Tuning an antibody against a Halomarina HTH domain protein

The target, an HTH domain-containing protein from unclassified Halomarina: MTDSAHSETVELYVRSLTASERQVRLDETLDRLARLEAAGELDDVTVHVWGEGVCLSGPAAETPVGRDIRGTVDEFREWAASSDVDLVGFERREARSMLTDECHENLRLPALALAHRTDGDLAFVAPCADGDGCRSVGDHLDSLEGAGEDPEHSSTTAKVSIRAD

The starting antibody Fv, numbered sequentially along each chain: VH: QVQLKESGPGLVAPSQSLSITCTVSGFSVTNYSVNWVRQPPGKGLEWLGMIRKRGSTNYNSALKSRLSISKDNSKSQVFLKMNSLHTDDTARYYCARRQLMRMDYWGQGTTLTVSS VL: DIQMTQSPASLSASVGETVTITCRASGNVQELIAWYQQKQGKSPQLLVYYASRLADGVPSRFSGSGSGTQYSLKINSLQPEDFGSYYCQHSGSDPSTFGGGTKLEIK

Predicted structure:
């Protein structure tokens, strides 16, 4: 694809869209993504609800949604390894042994995560960290907004976004 | 103001082809996907397909052999074409703008009657 | 494909009452549900997206809720202008699917 060879897409991952302790932050993030998409900076934005965690092993690991989430996390871990960074907010927990134990190992998922793809390939995952610091979802969006604007972008727009309902 | 307006032939005979035009204003079809939805008389909504910002399309699998969606970015127009019409294709046809996985603005719709 | 089952198919209520319309999915739709209102003779209008967020200009008497496979639209203190049909939609995939609709008649 010549003129559309560059596809820039974002997948936003959240624990919940409906009952969020961080609803202001989530609404601000959604507003920022909507503006980036409307401005043509992103060719597509999708939203994915993945809950508090995902079962890694045991009978409960065998749902279609669970398999999709684990596949996504595996892809993120491969990206992180090749990029020499650590994913932030992904915490393994062993399930307690129980008589009806449906999940033997659980992975806690971040409240907000973002995957940015260029031409279908992972270019960035947030939140992540290296030896120099943490890069949040918000930090990545700052970078995307700066790339689409004059480098000397002065902004008070973030204050308006904080007024999310 | 974001607006969409459908226009079409109104009445078409069976076995012929349909062409409906969606003319948009207040946004660019290069920045938003546009969906087509129809509603037979007295019935519910049926998604037909969409055209994305860069021109790729996706169609309702039951209808895709008869459907084609295209656009002209310079005219701010999206086109729905459907071949081999049946009387069952009688419906009101809508175009709608898509943002963040929902249809936030709809046209008024245009009625197609397929009859001899 | 995910099937959306809406209930009730029709319902009558008086001005000032509160009503609830439900939508059940054949599989987990992960809160990616939109609700549309269609007044008689008019096009659909977006009311709610992402299960619980109100579209611009929608009165606060409308609210959406739900998770997993079960979702609801609630209308508090019904007004005469709320008469019409309501549709849920699984907005999380293409092709997306609509529920069969609920016709709300004001007594």
């Amino acid at each position: 694809m010549t003129d559309s060879a560059h596809s820039e897409t974002v997948e936003l991952y959240v624990r919940s869209l409906t009952a969020s302790e961080r609803q202001v932050r989530l609404d601000e993030t959604l507003d920022r993504l909507a503006r980036l998409e409307a401005a043509g900076e992103l060719d597509d934005v999708t939203v994915h609800v993945w809950g508090e965690g995902v079962c890694l092993s045991g009978p409960a690991a065998e749902t279609p949604v669970g398999r999709d989430i684990r596949g996504t996390v595996d892809e993120f871990r491969e990206w992180a390894a090749s990029s020499d960074v650590d994913l932030v907010g992904f915490e393994r927990r062993e399930a307690r042994s129980m008589l009806t134990d449906e999940c033997h190992e659980n992975l806690r998922l971040p409240a907000l995560a973002l995957a940015h793809r260029t031409d279908g390939d992972l270019a960035f995952v947030a939140p992540c960290a290296d030896g120099d610091g943490c890069r949040s979802v918000g930090d990545h969006l700052d970078s995307l907004e700066g790339a689409g604007e004059d480098p000397e972008h002065s902004s008070t727009t973030a204050k308006v976004s904080i007024r999310a309902d | 103001q974001v607006q969409l307006k459908e226009s079409g032939p109104g009445l078409v005979a069976p076995s012929q082809s349909l062409s409906i035009t969606c003319t948009v204003s207040g946004f660019s079809v290069t920045n938003y996907s546009v969906n087509w939805v129809r509603q037979p008389p007295g019935k519910g909504l049926e998604w037909l397909g969409m055209i994305r910002k860069r021109g790729s399309t996706n169609y309702n699998s039951a209808l895709k052999s008869r459907l084609s969606i295209s656009k002209d970015n310079s005219k701010s127009q999206v086109f729905l074409k459907m071949n081999s019409l049946h009387t069952d294709d009688t419906a009101r046809y809508y175009c709608a703008r898509r943002q963040l996985m929902r249809m936030d603005y709809w046209g008024q719709g245009t009625t197609l009657t397929v009859s001899s | 494909d995910i099937q959306m089952t809406q209930s009730p198919a029709s319902l009558s209520a008086s001005v000032g009452e509160t009503v609830t319309i439900t939508c059940r999915a054949s599989g987990n739709v992960q809160e990616l549900i939109a609700w549309y209102q269609q007044k008689q003779g008019k096009s659909p209008q977006l009311l709610v997206y992402y299960a619980s967020r109100l579209a611009d200009g929608v009165p606060s008497r409308f609210s959406g809720s739900g998770s997993g496979t079960q979702y609801s639209l609630k209308i508090n203190s019904l007004q005469p202008e709320d008469f019409g049909s309501y549709y849920c939609q699984h907005s999380g995939s293409d092709p997306s699917t609509f529920g069969g609709g609920t016709k709300l008649e004001i007594k």

All structures and effects on binding described here were computed, and none has been tested by experiment.

The first candidate combined heavy-chain Arg98Thr and Leu100Glu with light-chain Glu31Asp, and scored far below the starting design. It had no reliable docked arrangement. Leu100 had rested on the target's Ala34 and Val45, an unwelcoming spot for a charge, while Glu31 had hydrogen-bonded to target Ser16, Leu17 and Thr18, which a shorter aspartate might not reach. Arg98 had only grazed target Asp44. Any of the three replacements could have contributed.

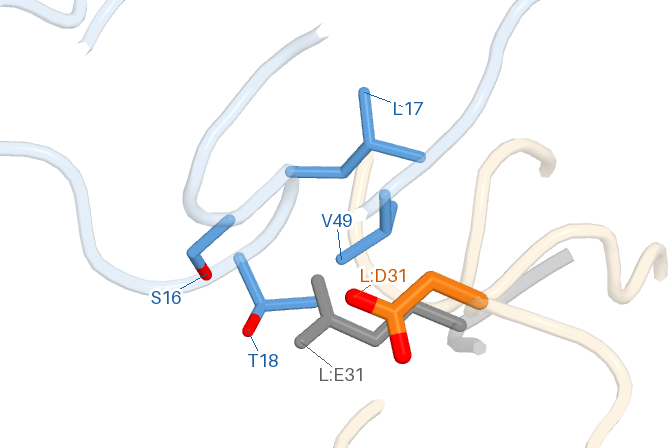
Light-chain Glu31Asp laid onto the earlier pose near target Ser16, Leu17 and Thr18, with the old side chain gray, the new one orange and the target blue. Only one of the repeated predictions is pictured each time, with dashes for its possible hydrogen bonds; the text counts only contacts that most of the models share.

Light-chain Asn28Tyr and Tyr50Asp together scored below the starting design. Tyr28 kept the contact with target Val65 and added a backbone hydrogen bond at Val49. But where Tyr50 had covered the target's Leu17, Leu30 and Val47, aspartate reached only Leu17. Trading a broad ring for a small charge on this greasy patch was the likelier cost.

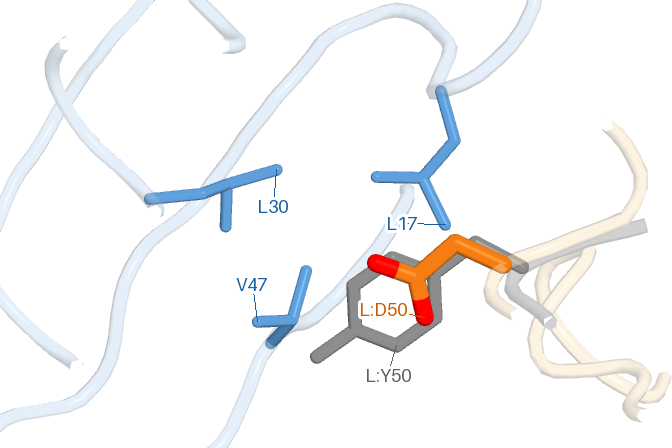
Light-chain Tyr50Asp with target Leu17, Leu30 and Val47.

Next came heavy-chain Gln99Leu and light-chain Ser52Leu, which scored above the starting design. Position 99, in the third heavy-chain binding loop, exchanged a hydrogen bond to the backbone of target Ala34 for packing against Glu37 and Ala38 on the same helix. Leu52 settled against target Thr18, which serine had merely brushed. Added nonpolar contact plausibly helped, and this pair became the running best.

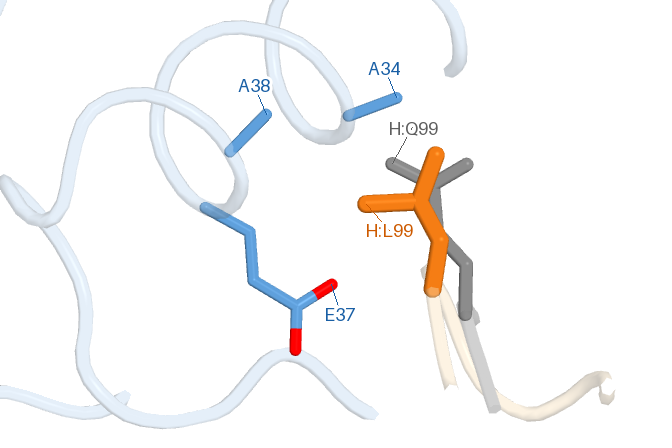
Heavy-chain Gln99Leu with target Ala34, Glu37 and Ala38.

With heavy-chain Leu99Gly and Leu100Trp, the candidate scored far below the running best. No dependable pose emerged. The two leucines had lain against the target's Leu30, Ala34, Glu37, Ala38 and Val45. Glycine removed one side chain and may have loosened the loop, while tryptophan may have been too bulky for the space beside it.

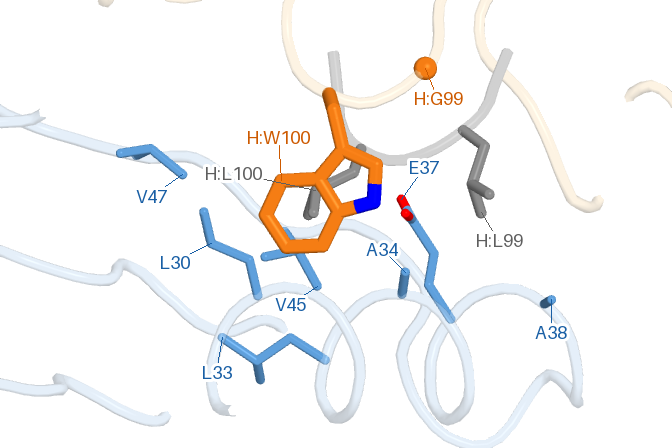
Heavy-chain Leu99Gly and Leu100Trp with target Leu30, Ala34, Glu37, Ala38 and Val45.

Heavy-chain Tyr32Phe and Arg102Ile, joined by light-chain Gln30Phe, scored above the running best. Phe30 gave up a hydrogen bond to the backbone of target Val49 but lay across both Val49 and Val65, natural partners for an aromatic ring. Phe32 retained the contact with target Ala38, and position 102 had no lasting contact before or after. The pose also shifted, bringing light-chain Asp56 against target Lys159, so the gain had no single clear source. All three replacements were carried forward.

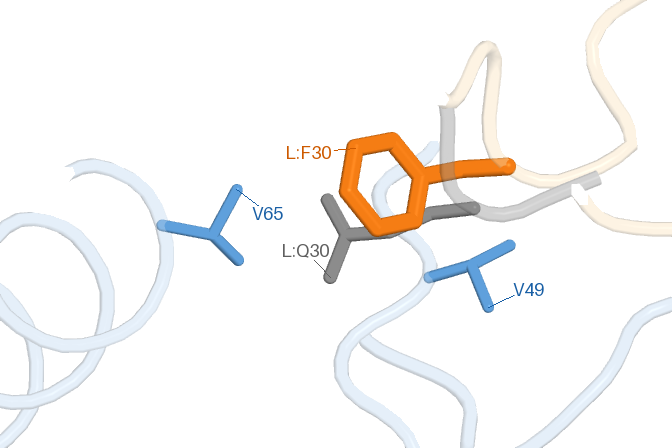
Light-chain Gln30Phe with target Val49 and Val65.

A candidate carrying heavy-chain Met101Gln and the light-chain reversions Phe30Gln and Leu52Ser scored level with the running best. Gln101 still touched target Thr46, and it hydrogen-bonded to the backbone of Val47 where methionine had simply packed. Gln30 recovered its bond to target Val49, while Ser52 largely let go of Thr18. Polar gains may have offset lost packing, and nothing was adopted.

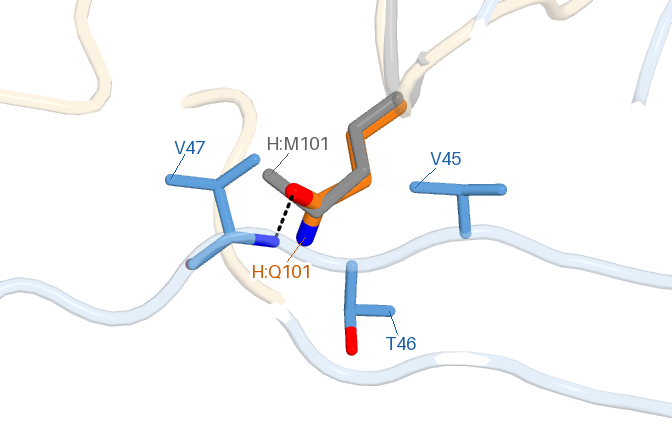
Heavy-chain Met101Gln with target Val45, Thr46 and Val47.

Pairing heavy-chain Met101Gln with light-chain Glu31Asn gave a candidate that scored below the running best. Gln101 made the same contacts as before. Asn31, however, lost all of glutamate's hydrogen bonds to the target's Ser16, Leu17 and Thr18, keeping only some packing on Leu17. That loop appeared to need glutamate's reach, and perhaps its charge.

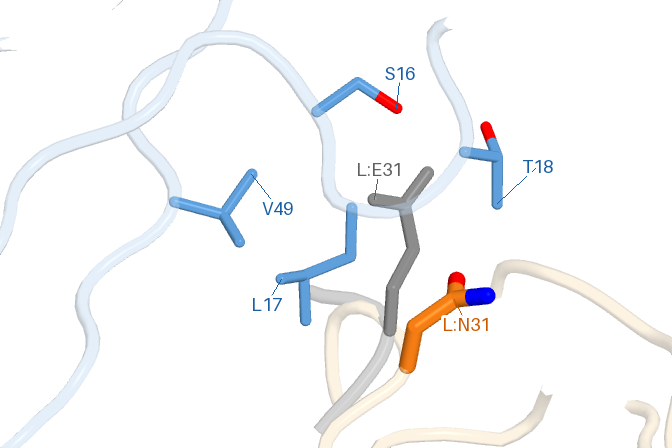
Light-chain Glu31Asn with target Ser16, Leu17 and Thr18.

The light-chain replacements Leu32Trp and Asp56Phe scored far below the running best. Trp32 found the target's His48 and a backbone hydrogen bond at Val47, but abandoned Leu17. Phe56 could not keep aspartate's salt bridges to Lys159 and Arg163 in the target's tail. Heavy-chain Leu99 also slipped off target Ala38. Crowding by the larger ring, the lost charge, or both could have been responsible.

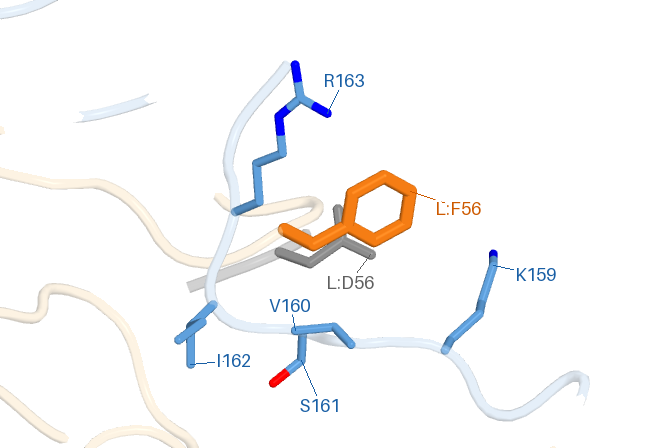
Light-chain Asp56Phe with target Lys159, Ser161, Ile162 and Arg163.

Light-chain Phe30Gln and Leu52Ser, this time by themselves, scored about even with the running best. Gln30 bonded to the backbone of target Val49 and touched Val65, while Ser52 only skimmed Leu17 and Thr18. Unless their effects cancelled, neither Phe30 nor Leu52 was essential, suggesting that the earlier gains owed more to the accompanying heavy-chain replacements. Both stayed in the running best.

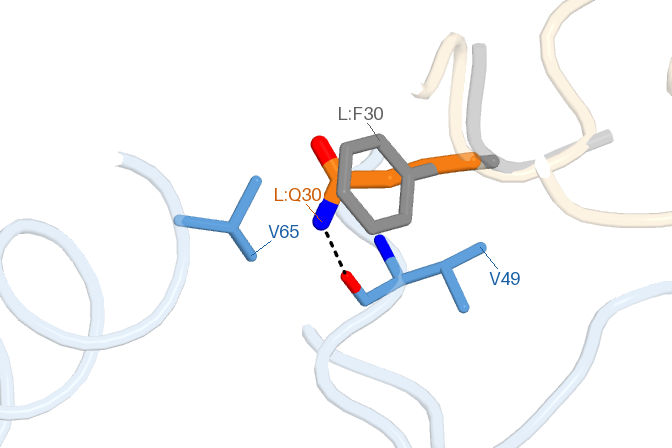
Light-chain Phe30Gln with target Val49 and Val65.

Heavy-chain Phe32Gly with light-chain Tyr49Asn scored neither above nor below the running best. Removing the rings ended their respective contacts with target Ala38 and Ser161, the latter made from the antibody framework. The pose moved, and heavy-chain Asn31 picked up target Ala39 while light-chain Arg53 picked up Leu26. Those contacts may have compensated, but the candidate was not kept.

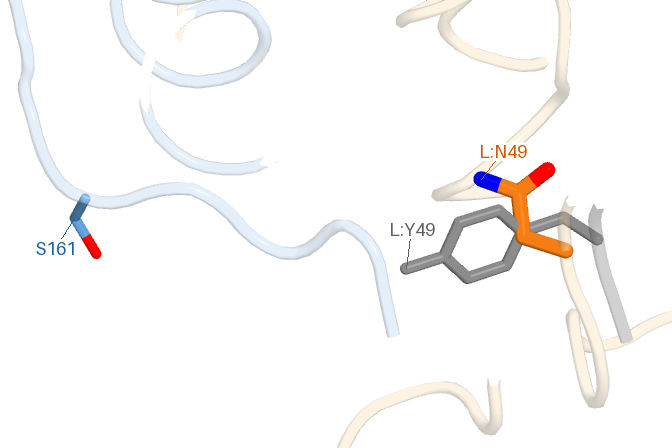
Light-chain Tyr49Asn with target Ser161.

Heavy-chain Asp104Thr, combined with light-chain Leu52Ser and Arg53Leu, scored far below the running best. Arg53 had formed a salt bridge with target Asp27, hydrogen-bonded to Gln23 and the Leu17 backbone, and leaned on Leu30. Leucine could supply none of those polar links and hardly met the target. Since Ser52 had been tolerated before and Thr104 still touched target Ile162, the arginine was the leading suspect, although Asp104 might also have supported its own loop.

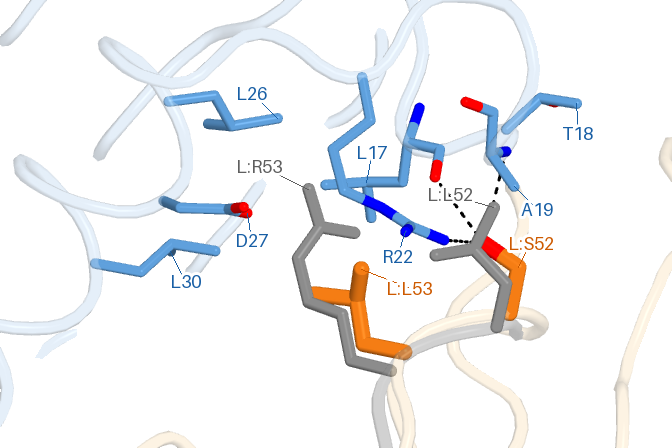
Light-chain Arg53Leu and Leu52Ser with target Leu17, Thr18, Asp27 and Leu30.

The heavy-chain pair Ser28Pro and Met101Gln scored above the running best and took its place. Gln101 again touched target Thr46 and bonded to the Val47 backbone, a good use of an amide beside a strand. Position 28 made no stable contact in either form, but nearby heavy-chain Asn31 gained bonds to the backbone of target Ala38 and Ala39, so proline may have shaped that loop. Gln101 had brought no evident gain in earlier combinations, so it could not be credited alone.

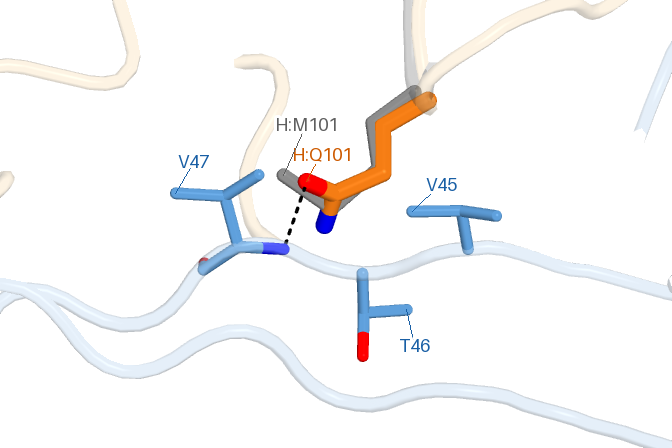
Heavy-chain Met101Gln with target Val45, Thr46 and Val47.

A candidate with heavy-chain Leu99Tyr and Leu100Phe plus light-chain Leu52Met scored far below the running best. Met52 preserved the contact with target Thr18. Phe100 added target Leu30 but lost the backbone hydrogen bond to Glu37, and Tyr99 held only Ala34 where leucine had also covered Glu37 and Ala38. Heavy-chain Lys53 traded its salt bridge with target Asp43 for one with Glu37. The rings probably fitted the helix poorly and disturbed their neighbors.

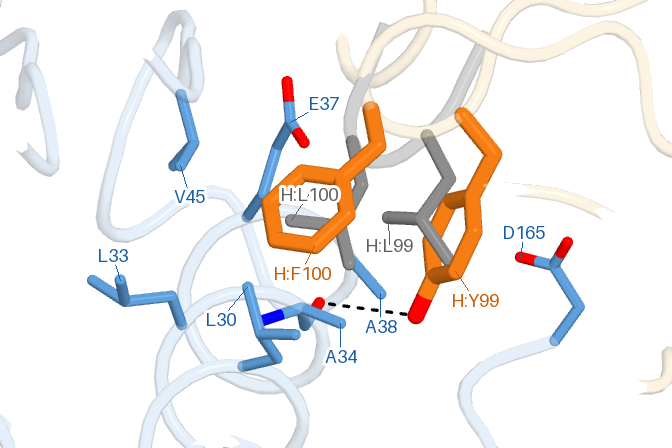
Heavy-chain Leu99Tyr and Leu100Phe with target Leu30, Ala34, Glu37 and Ala38.

Heavy-chain Ser56Pro and Leu100Ile with light-chain Arg53Lys scored on a par with the running best, which stayed unchanged. Ile100 lost target Leu33 but kept Ala34, Val45 and the backbone bond to Glu37. Lys53 shed arginine's hydrogen bonds, yet stayed on target Leu30 and paired with Asp31 instead of Asp27. Position 56 made no persistent contact either way. Preserving size at 100 and charge at 53 seemed to be enough.

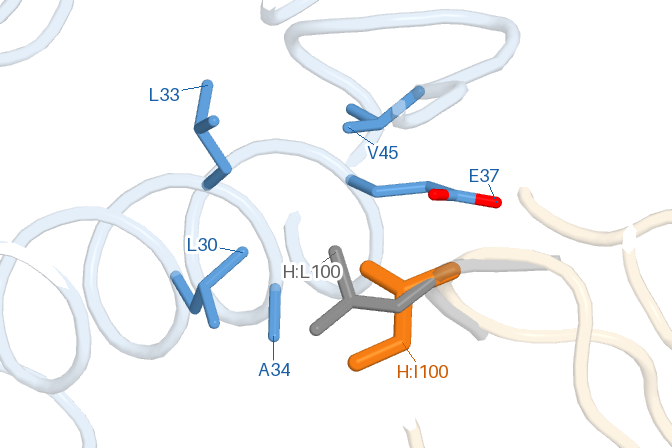
Heavy-chain Leu100Ile with target Leu33, Ala34, Glu37 and Val45.

Heavy-chain Arg52Asn and Gln101Leu scored below the running best. Leu101 still touched target Thr46, but its side chain could not hydrogen-bond to Val47. Neither residue at 52 engaged the target consistently, though adjacent heavy-chain Lys53 lost its salt bridge to target Asp43. Both the missing bond and that rearrangement could have mattered.

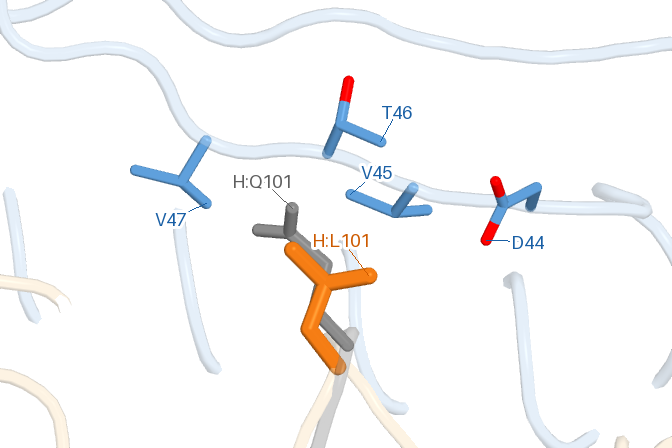
Heavy-chain Gln101Leu with target Val45, Thr46 and Val47.

The best design overall therefore carried heavy-chain Ser28Pro, Tyr32Phe, Gln99Leu, Met101Gln and Arg102Ile, with light-chain Gln30Phe and Ser52Leu. It scored far above the starting design, and its interface was predicted with confidence.

Its sequence: VH: QVQLKESGPGLVAPSQSLSITCTVSGFPVTNFSVNWVRQPPGKGLEWLGMIRKRGSTNYNSALKSRLSISKDNSKSQVFLKMNSLHTDDTARYYCARRLLQIMDYWGQGTTLTVSS VL: DIQMTQSPASLSASVGETVTITCRASGNVFELIAWYQQKQGKSPQLLVYYALRLADGVPSRFSGSGSGTQYSLKINSLQPEDFGSYYCQHSGSDPSTFGGGTKLEIK

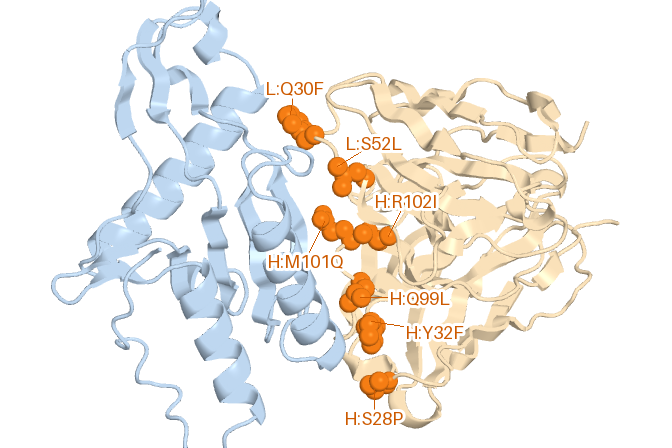
The final complex, with the target pale blue, the antibody pale orange and side chains that differ from the start as orange spheres.

For this target, the predictions favored medium-sized aliphatic side chains against the helix and strand around its Ala34, Ala38 and Val45: leucine at heavy-chain 99, and leucine or isoleucine at 100. Heavy-chain Gln101 suited the target's Val47 backbone, while light-chain Leu32 and Tyr50 covered the nonpolar patch around target Leu17 and Val47. They also favored glutamate at light-chain 31 for the target's Ser16 to Thr18 loop, and a positive charge at light-chain 53 near target Asp27 and Asp31. Heavy-chain Lys53, Arg54 and Arg98 paired with target Asp43 and Asp44, although their individual worth was never isolated. Light-chain 30 and 52 appeared more forgiving.

Most replacements were tried in groups, so the warnings are inferences. The predictions argued against aromatic bulk at heavy-chain 99 and 100 or light-chain 32, glycine at heavy-chain 99, acids on the nonpolar patches, a shorter side chain at light-chain 31, and losing the charge at light-chain 53.